Antibody recognition of a lysine-rich surface on a bacterial glutathione S-transferase-like protein

A surface rich in lysine and arginine poses a mixed chemical problem, because these side chains carry positive charges at the ends of long, flexible hydrocarbon stems. The site examined here, on a bacterial glutathione S-transferase-like protein, combined such residues with nonpolar ones across helices and loops. The binder was an antibody Fv, numbered sequentially along each chain. All structures and effects on binding came from computational prediction, and none was measured.

Target sequence: MIKLYQFQTCPFCIKVRNKLDEMELDYETIEVPKDKAKRTKIKELSGQIKVPVIEDSDGTVVNDSRKIIEYLEEKYS

Starting antibody: VH: QVQLQQSGPELVKPGVSVKISCKASGYTFTYYDMYWVKQRPGQGLEWIGWIYPYDGDTKYNEKFKGKATLTADTSSSTASMQLSSLTSEDSAVYFCARDDEGELAYWGQGTSVTVSS VL: DIVLTQSPASLAVSLGQRATISCRASESVTTYSVTFLNWYQQKPGQPPKLLIYRASTLQSGIPARFSGSGSRTDFTLTINPVEADDVATYYCQQSLNYPYTFGSGTKLEIK

Folding the sequences together gives this model.
């Protein structure tokens, strides 16, 4: 199960959600605070605080919506 | 309130380098990419690149690789751009701008660089 | 590179009338129902000022007489009614693919 760290109105998060839906991949959304100071989970996970971030079932972590889409296409298509 | 204060105008000779600074205040400097944009007189806008002060990551427009070098000093909340081997084509106004998810709502006042022989 | 072609390069509009500025992208800047196209206003000696983001969302503090529309490759900035304060150059900009690019600009004048 892919975990997508995101918030609903983030345009780059929307881009990744729509890619996941198009590829029919199962994923779970994890709410990230809009307040950047409170983004402790993705800071620990990815070493940075921008969204979106994915964590794949094998423990792979990818941030940056373009890199996420490239990763998904390479691994799952 | 968010402010980006750029360094003053530069008049320089061809072949030298110049460093333009952009001091951020009113927000957490490490939370946002800093973009750099070039505008030649009477011309449009060109994206040079961005730096992410949080981890120092950068992305450059290929046209400006080798010309521009972006750095950030988190202790002073200052982003800087060095322009090397200046020619008359580098005479322009250079802007820093804070990116928030693809949106540039806050800009520095611009720094004029004039390269004269 | 995504090329943004603005038209017209300049226009003169009477006060109180509508101005329409076009931006055409060489490839889609809309992907997965999200559009990465912004509009800026720039007056001489000033930095650009963000007007519209994501094609149609009005930036906070910008008057409602500015509006944006379009998707994929064809975009329009509309100023209605035009006021004297609107004399400026207008730029579209895409943030979908590197290198990020700006349109060539459209200069608005009052006739």
């Amino acid at each position: 199960m892919i975990k997508l760290y995101q918030f609903q109105t983030c345009p780059f998060c929307i881009k990744v959600r729509n890619k996941l839906d198009e590829m029919e991949l199962d994923y779970e959304t994890i709410e990230v605070p809009k307040d950047k100071a409170k983004r402790t989970k993705i800071k620990e996970l990815s070493g940075q605080i921008k969204v979106p971030v994915i964590e794949d079932s094998d423990g792979t972590v990818v941030n940056d919506s373009r890199k996420i889409i490239e990763y998904l296409e390479e691994k799952y298509s | 309130q968010v402010q980006l204060q750029q360094s003053g105008p530069e008049l320089v000779k061809p072949g030298v380098s110049v460093k333009i600074s952009c001091k951020a205040s009113g927000y957490t400097f490490t939370y946002y990419d800093m973009y750099w944009v070039k505008q030649r007189p009477g011309q449009g806008l060109e994206w040079i690149g961005w730096i992410y002060p949080y981890d120092g990551d950068t992305k450059y427009n290929e046209k400006f690789k080798g010309k521009a070098t972006l750095t950030a000093d988190t202790s002073s909340s200052t982003a800087s751009m060095q322009l090397s081997s200046l020619t008359s084509e580098d005479s322009a106004v250079y802007f820093c701008a804070r990116d928030d998810e693809g949106e540039l709502a806050y800009w520095g006042q611009g720094t004029s660089v004039t390269v004269s022989s | 590179d995504i090329v943004l072609t603005q038209s017209p390069a300049s226009l003169a509009v009477s006060l109180g009338q509508r101005a329409t500025i076009s931006c055409r992208a060489s490839e889609s800047v809309t992907t997965y129902s999200v559009t990465f196209l912004n509009w800026y206003q720039q007056k001489p000696g000033q930095p650009p000022k963000l007007l519209i983001y994501r094609a149609s969302t009005l930036q906070s503090g910008i008057p409602a007489r500015f509006s944006g529309s379009g998707s994929r490759t064809d975009f329009t900035l509309t100023i209605n009614p035009v006021e004297a304060d609107d004399v400026a150059t207008y730029y579209c900009q895409q943030s979908l693919n590197y290198p990020y690019t700006f349109g060539s600009g459209t200069k608005l004048e009052i006739k």

Initially, the heavy chain mainly covered the target loops bearing Lys36 and Lys50, while the light chain lay against the helices bearing Pro11 to Glu22 and Arg66. Each mutant was made from, and compared with, the best design so far, termed the working design.

The heavy-chain Y52I mutant was predicted to bind worse and was set aside. Tyr52, in CDR-H2, had lain against target Lys50. A branched isoleucine may replace a flat ring poorly beside a lysine stem, but the mutant's pose was too uncertain to establish this.

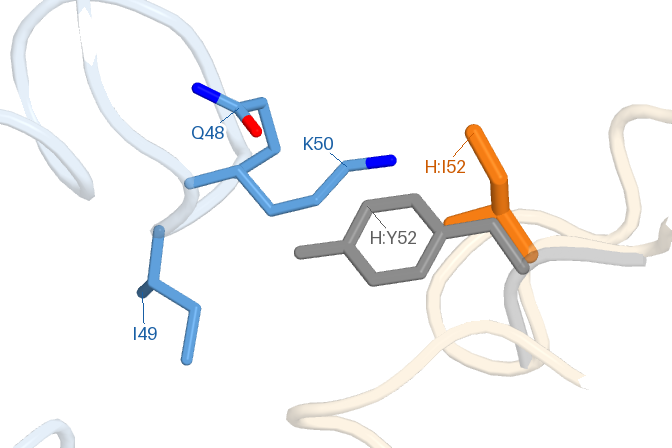
Heavy-chain Y52I overlaid on the earlier pose near target Gln48, Ile49 and Lys50, with the old side chain gray, the new one orange and target residues blue. Dashes in these pictures mark polar contacts in a single prediction; the text follows the consensus of the predictions, so the two can differ.

Light-chain Y98F, in CDR-L3, ranked lower and was not kept. Tyr98 had rested against target Arg66, and the swap removed only its hydroxyl. That group may matter in these polar surroundings, although no reliable pose was obtained to show how.

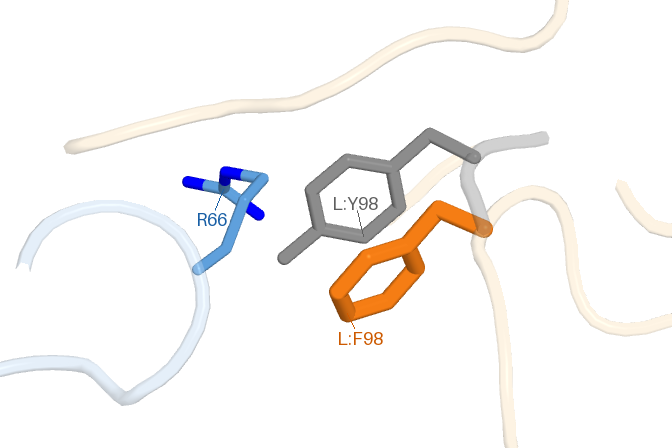
Light-chain Y98F beside target Arg66.

Light-chain L96D was expected to enhance affinity and entered the working design. Leu96, in CDR-L3, had offered target Arg66 a backbone hydrogen bond, whereas Asp96 formed a salt bridge with target Lys15. Light-chain Val34 also reached Lys15, and light-chain Tyr32 gained packing on target Ile69 while losing its packing on Asn18 and hydrogen bond to Glu22. A small polar residue plausibly suited this charged neighborhood better than leucine.

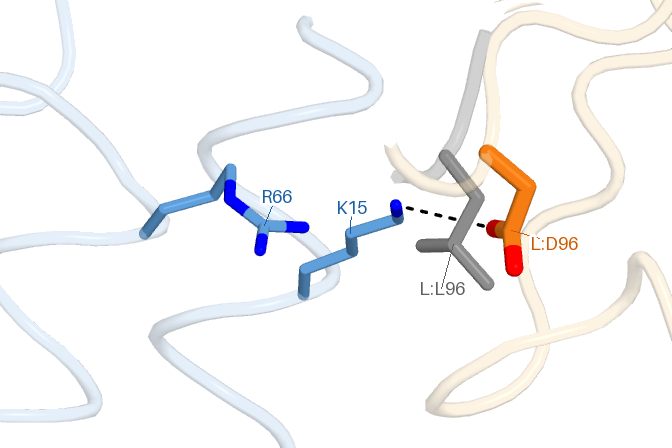
Light-chain L96D with target Lys15 and Arg66.

With heavy-chain Y31R, the antibody was predicted to bind far worse, so Tyr31 stayed. Like the tyrosine, arginine at this CDR-H1 position packed on target Lys36, Ala37 and Ile49, and it added a backbone hydrogen bond to Lys36. However, heavy-chain Tyr32 lost contact with that lysine. A positive charge beside Lys36 probably cost more than the new bond returned.

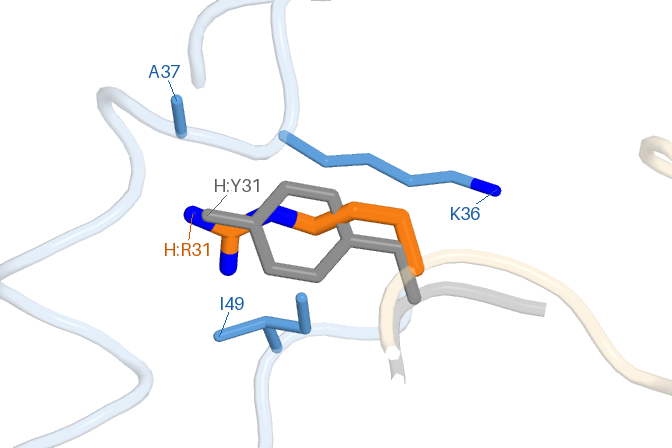
Heavy-chain Y31R among target Lys36, Ala37 and Ile49.

The heavy-chain D55N swap, in CDR-H2, ranked higher and was carried forward. Aspartate and asparagine alike only grazed target Gln48, so the contacts did not explain why the neutral amide was preferred.

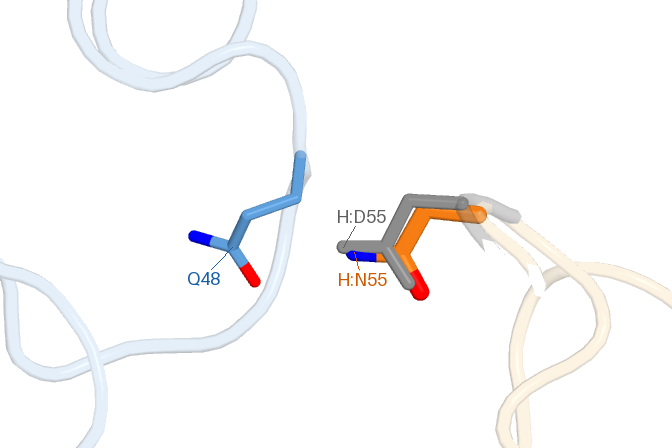
Heavy-chain D55N near target Gln48.

Combining heavy-chain D33Y with light-chain V34I was expected to reduce affinity sharply, and neither was retained. In CDR-H1, the salt bridge from Asp33 to target Lys50 gave way to simple packing. In CDR-L1, Ile34 touched target Ile14 but not Pro11 or Lys15, which valine had also reached. Contacts shifted elsewhere too, including a new hydrogen bond from heavy-chain Tyr52 to target Gln48. Either the lost charge pair or the added bulk could have been responsible.

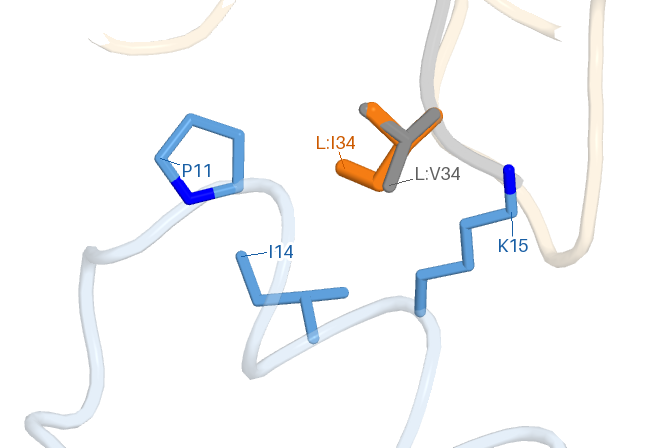
Light-chain V34I with target Pro11, Ile14 and Lys15.

Light-chain R54D, in CDR-L2, ranked far lower and was discarded. Arg54 had packed against target Pro11, which the short aspartate scarcely reached, and heavy-chain Glu101 also lost that proline. Heavy-chain Tyr54 gained contact with target Lys43. Despite the site's many basic residues, this position apparently needed reach more than negative charge, and an acid may also have repelled Glu101.

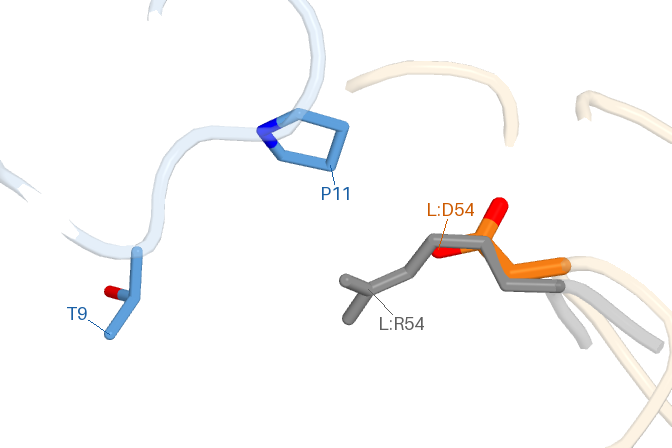
Light-chain R54D near target Thr9 and Pro11.

The mutant carrying heavy-chain Y32D and D33I was predicted to bind worse and was dropped. Asp32 replaced ring packing on target Lys36 with salt bridges to Lys36 and Lys50, while Ile33 merely packed on Lys50. Heavy-chain Glu101 again left target Pro11. Moving the acid one position along CDR-H1 thus seemed not to make up for the original arrangement, although the swaps could not be judged separately.

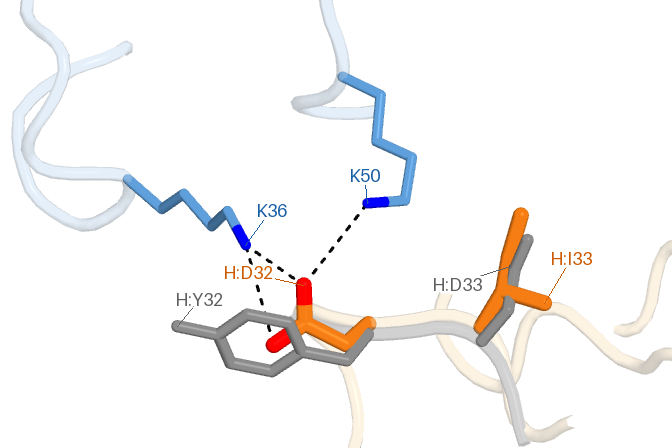
Heavy-chain Y32D and D33I with target Lys36 and Lys50.

Heavy-chain Y52Q together with light-chain T31V ranked far lower, leaving the working design unchanged. Gln52 still lay against target Lys50, and Val31, in CDR-L1, against target Lys15. Nearby, heavy-chain Tyr31 exchanged target Lys36 and Ile49 for Asp35, and heavy-chain Tyr32 lost Lys36. Together with the isoleucine result, this suggested that the ring at position 52 helped seat the heavy chain, though loss of the threonine hydroxyl may have contributed.

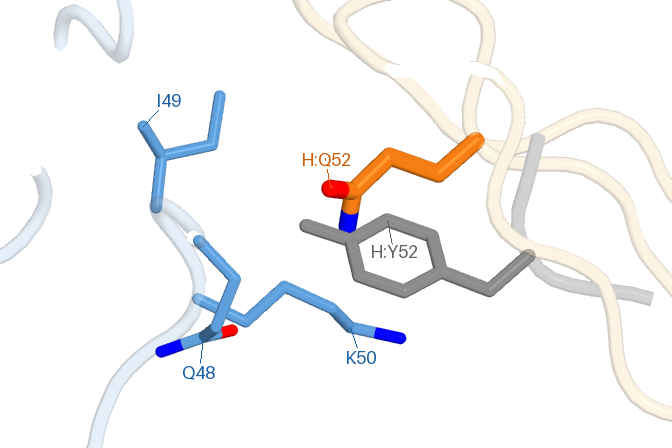
Heavy-chain Y52Q near target Gln48, Ile49 and Lys50.

The paired heavy-chain swaps T30K and D99E were predicted to bind better, and both joined the working design. Position 30, in CDR-H1, had no persistent target contact before or after. In CDR-H3, the longer Glu99 just brushed target Phe12, where aspartate had made no steady contact. So marginal a contact did not account for the gain, and neither swap could be credited alone.

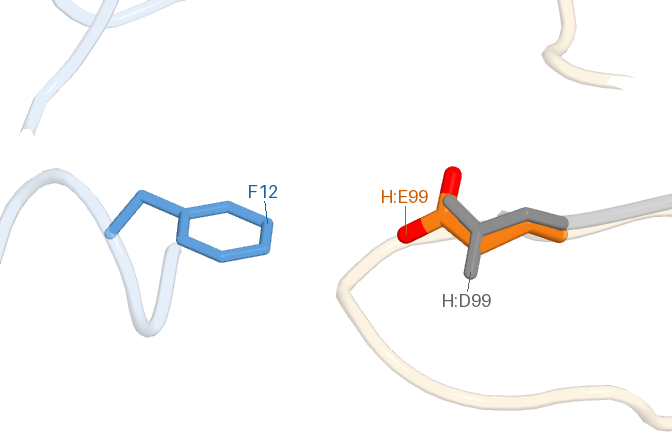
Heavy-chain D99E near target Phe12.

Heavy-chain Y54Q, in CDR-H2, was expected to reduce affinity and was not adopted. The tyrosine had covered target Gln48 and Ile49, whereas glutamine made a hydrogen bond to the Ile49 backbone. Heavy-chain Lys30 also came close to the like charge of target Lys43. The bond presumably failed to offset the lost ring packing and possible repulsion.

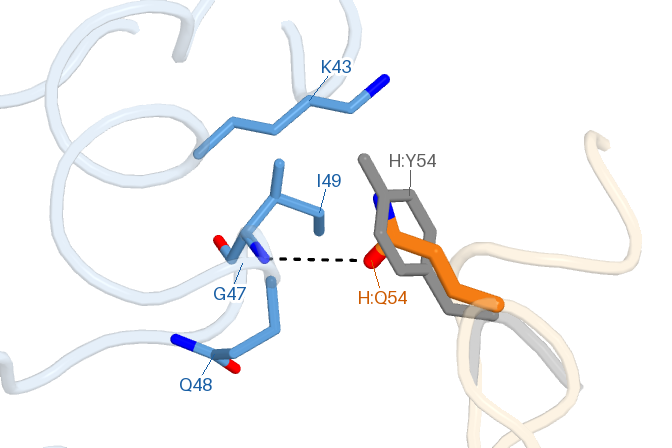
Heavy-chain Y54Q with target Lys43, Gly47, Gln48 and Ile49.

The heavy-chain G56D mutant ranked about the same, and glycine was retained. Neither residue at this CDR-H2 position contacted the target consistently, so the added charge apparently found no partner.

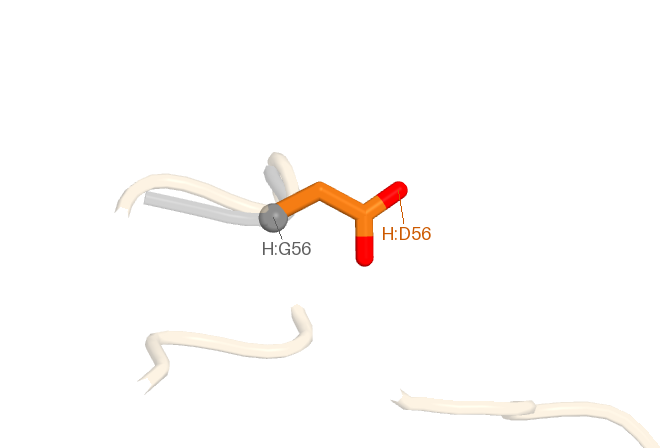
Heavy-chain G56D, with no target residue close enough to be drawn.

Light-chain V34Y was predicted to bind far worse and was rejected. Valine had packed on target Ile14 and Lys15, but tyrosine kept only Ile14. Light-chain Tyr32 lost target Lys15 and Ile69, although light-chain Asp96 gained a backbone hydrogen bond to Lys15. As in the isoleucine-containing mutant, a larger residue touched less of the helix, suggesting that space here was limited.

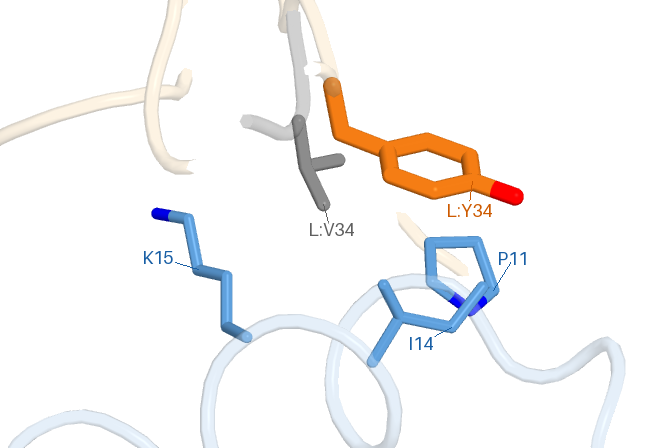
Light-chain V34Y with target Pro11, Ile14 and Lys15.

Light-chain D96N left the predicted affinity essentially unchanged, and Asp96 remained. The aspartate had both a salt bridge to target Lys15 and a backbone hydrogen bond to target Arg66, and asparagine preserved only the latter. The earlier gain over leucine therefore probably reflected small size or polarity more than charge.

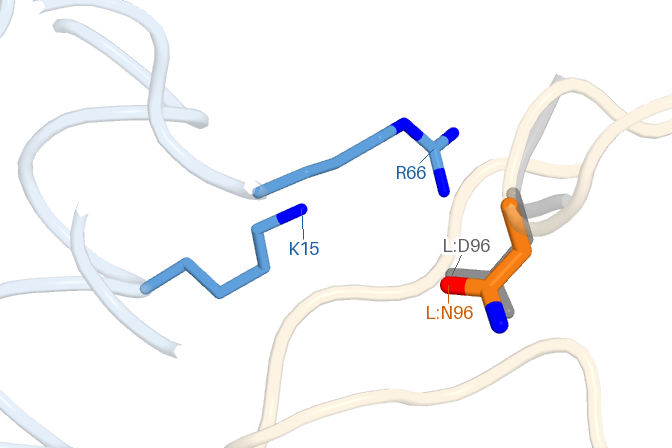
Light-chain D96N with target Lys15 and Arg66.

Heavy-chain Y32V combined with heavy-chain D100W ranked far lower and was not kept. Val32 hardly reached target Lys36, on which tyrosine had packed, while Trp100 in CDR-H3 packed on the lysine that aspartate had only skimmed. Heavy-chain Tyr31 added a backbone hydrogen bond to Lys36. The new ring seemed a poor substitute for the old, but removing an acid near the lysine could equally have mattered.

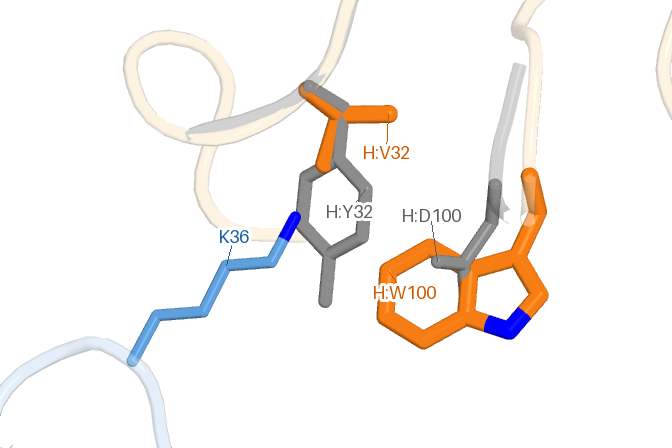
Heavy-chain Y32V and D100W around target Lys36.

The best design overall carried heavy-chain T30K, D55N and D99E and light-chain L96D. It was predicted to bind far better than the starting antibody, and its interface was modelled with confidence.

Final antibody: VH: QVQLQQSGPELVKPGVSVKISCKASGYTFKYYDMYWVKQRPGQGLEWIGWIYPYNGDTKYNEKFKGKATLTADTSSSTASMQLSSLTSEDSAVYFCAREDEGELAYWGQGTSVTVSS VL: DIVLTQSPASLAVSLGQRATISCRASESVTTYSVTFLNWYQQKPGQPPKLLIYRASTLQSGIPARFSGSGSRTDFTLTINPVEADDVATYYCQQSDNYPYTFGSGTKLEIK

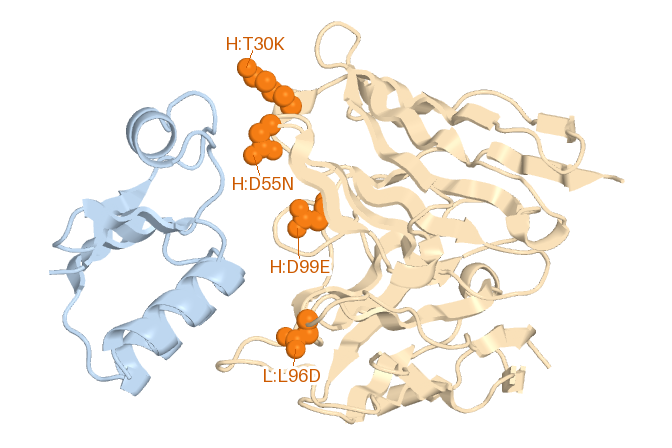
The final complex, with the target pale blue, the antibody pale orange and side chains that differ from the start as orange spheres.

Against this target, the predictions favored aromatic cover for the lysine-bearing loops. Heavy-chain Tyr31 and Tyr32 lay on target Lys36, Tyr52 on Lys50, and Tyr54 on Gln48 and Ile49, while heavy-chain Asp33 paired with Lys50. The evidence for heavy-chain positions 32 and 33 came only from double mutants. On the target helices, the preferred light chain offered compact Val34 to Ile14 and Lys15, long Arg54 to Pro11, and Tyr98 with its hydroxyl intact to Arg66. Either aspartate or asparagine served at light-chain position 96. Light-chain Tyr32 and Phe36 and heavy-chain Glu101 also formed part of the interface but were not varied.

The predictions further favored heavy-chain Asn55 and the Lys30 and Glu99 pair, for reasons the contacts left unclear. They argued against a positive charge at heavy-chain position 31, extra bulk at light-chain position 34, an acid at light-chain position 54, and giving up tyrosine packing for new hydrogen bonds or salt bridges.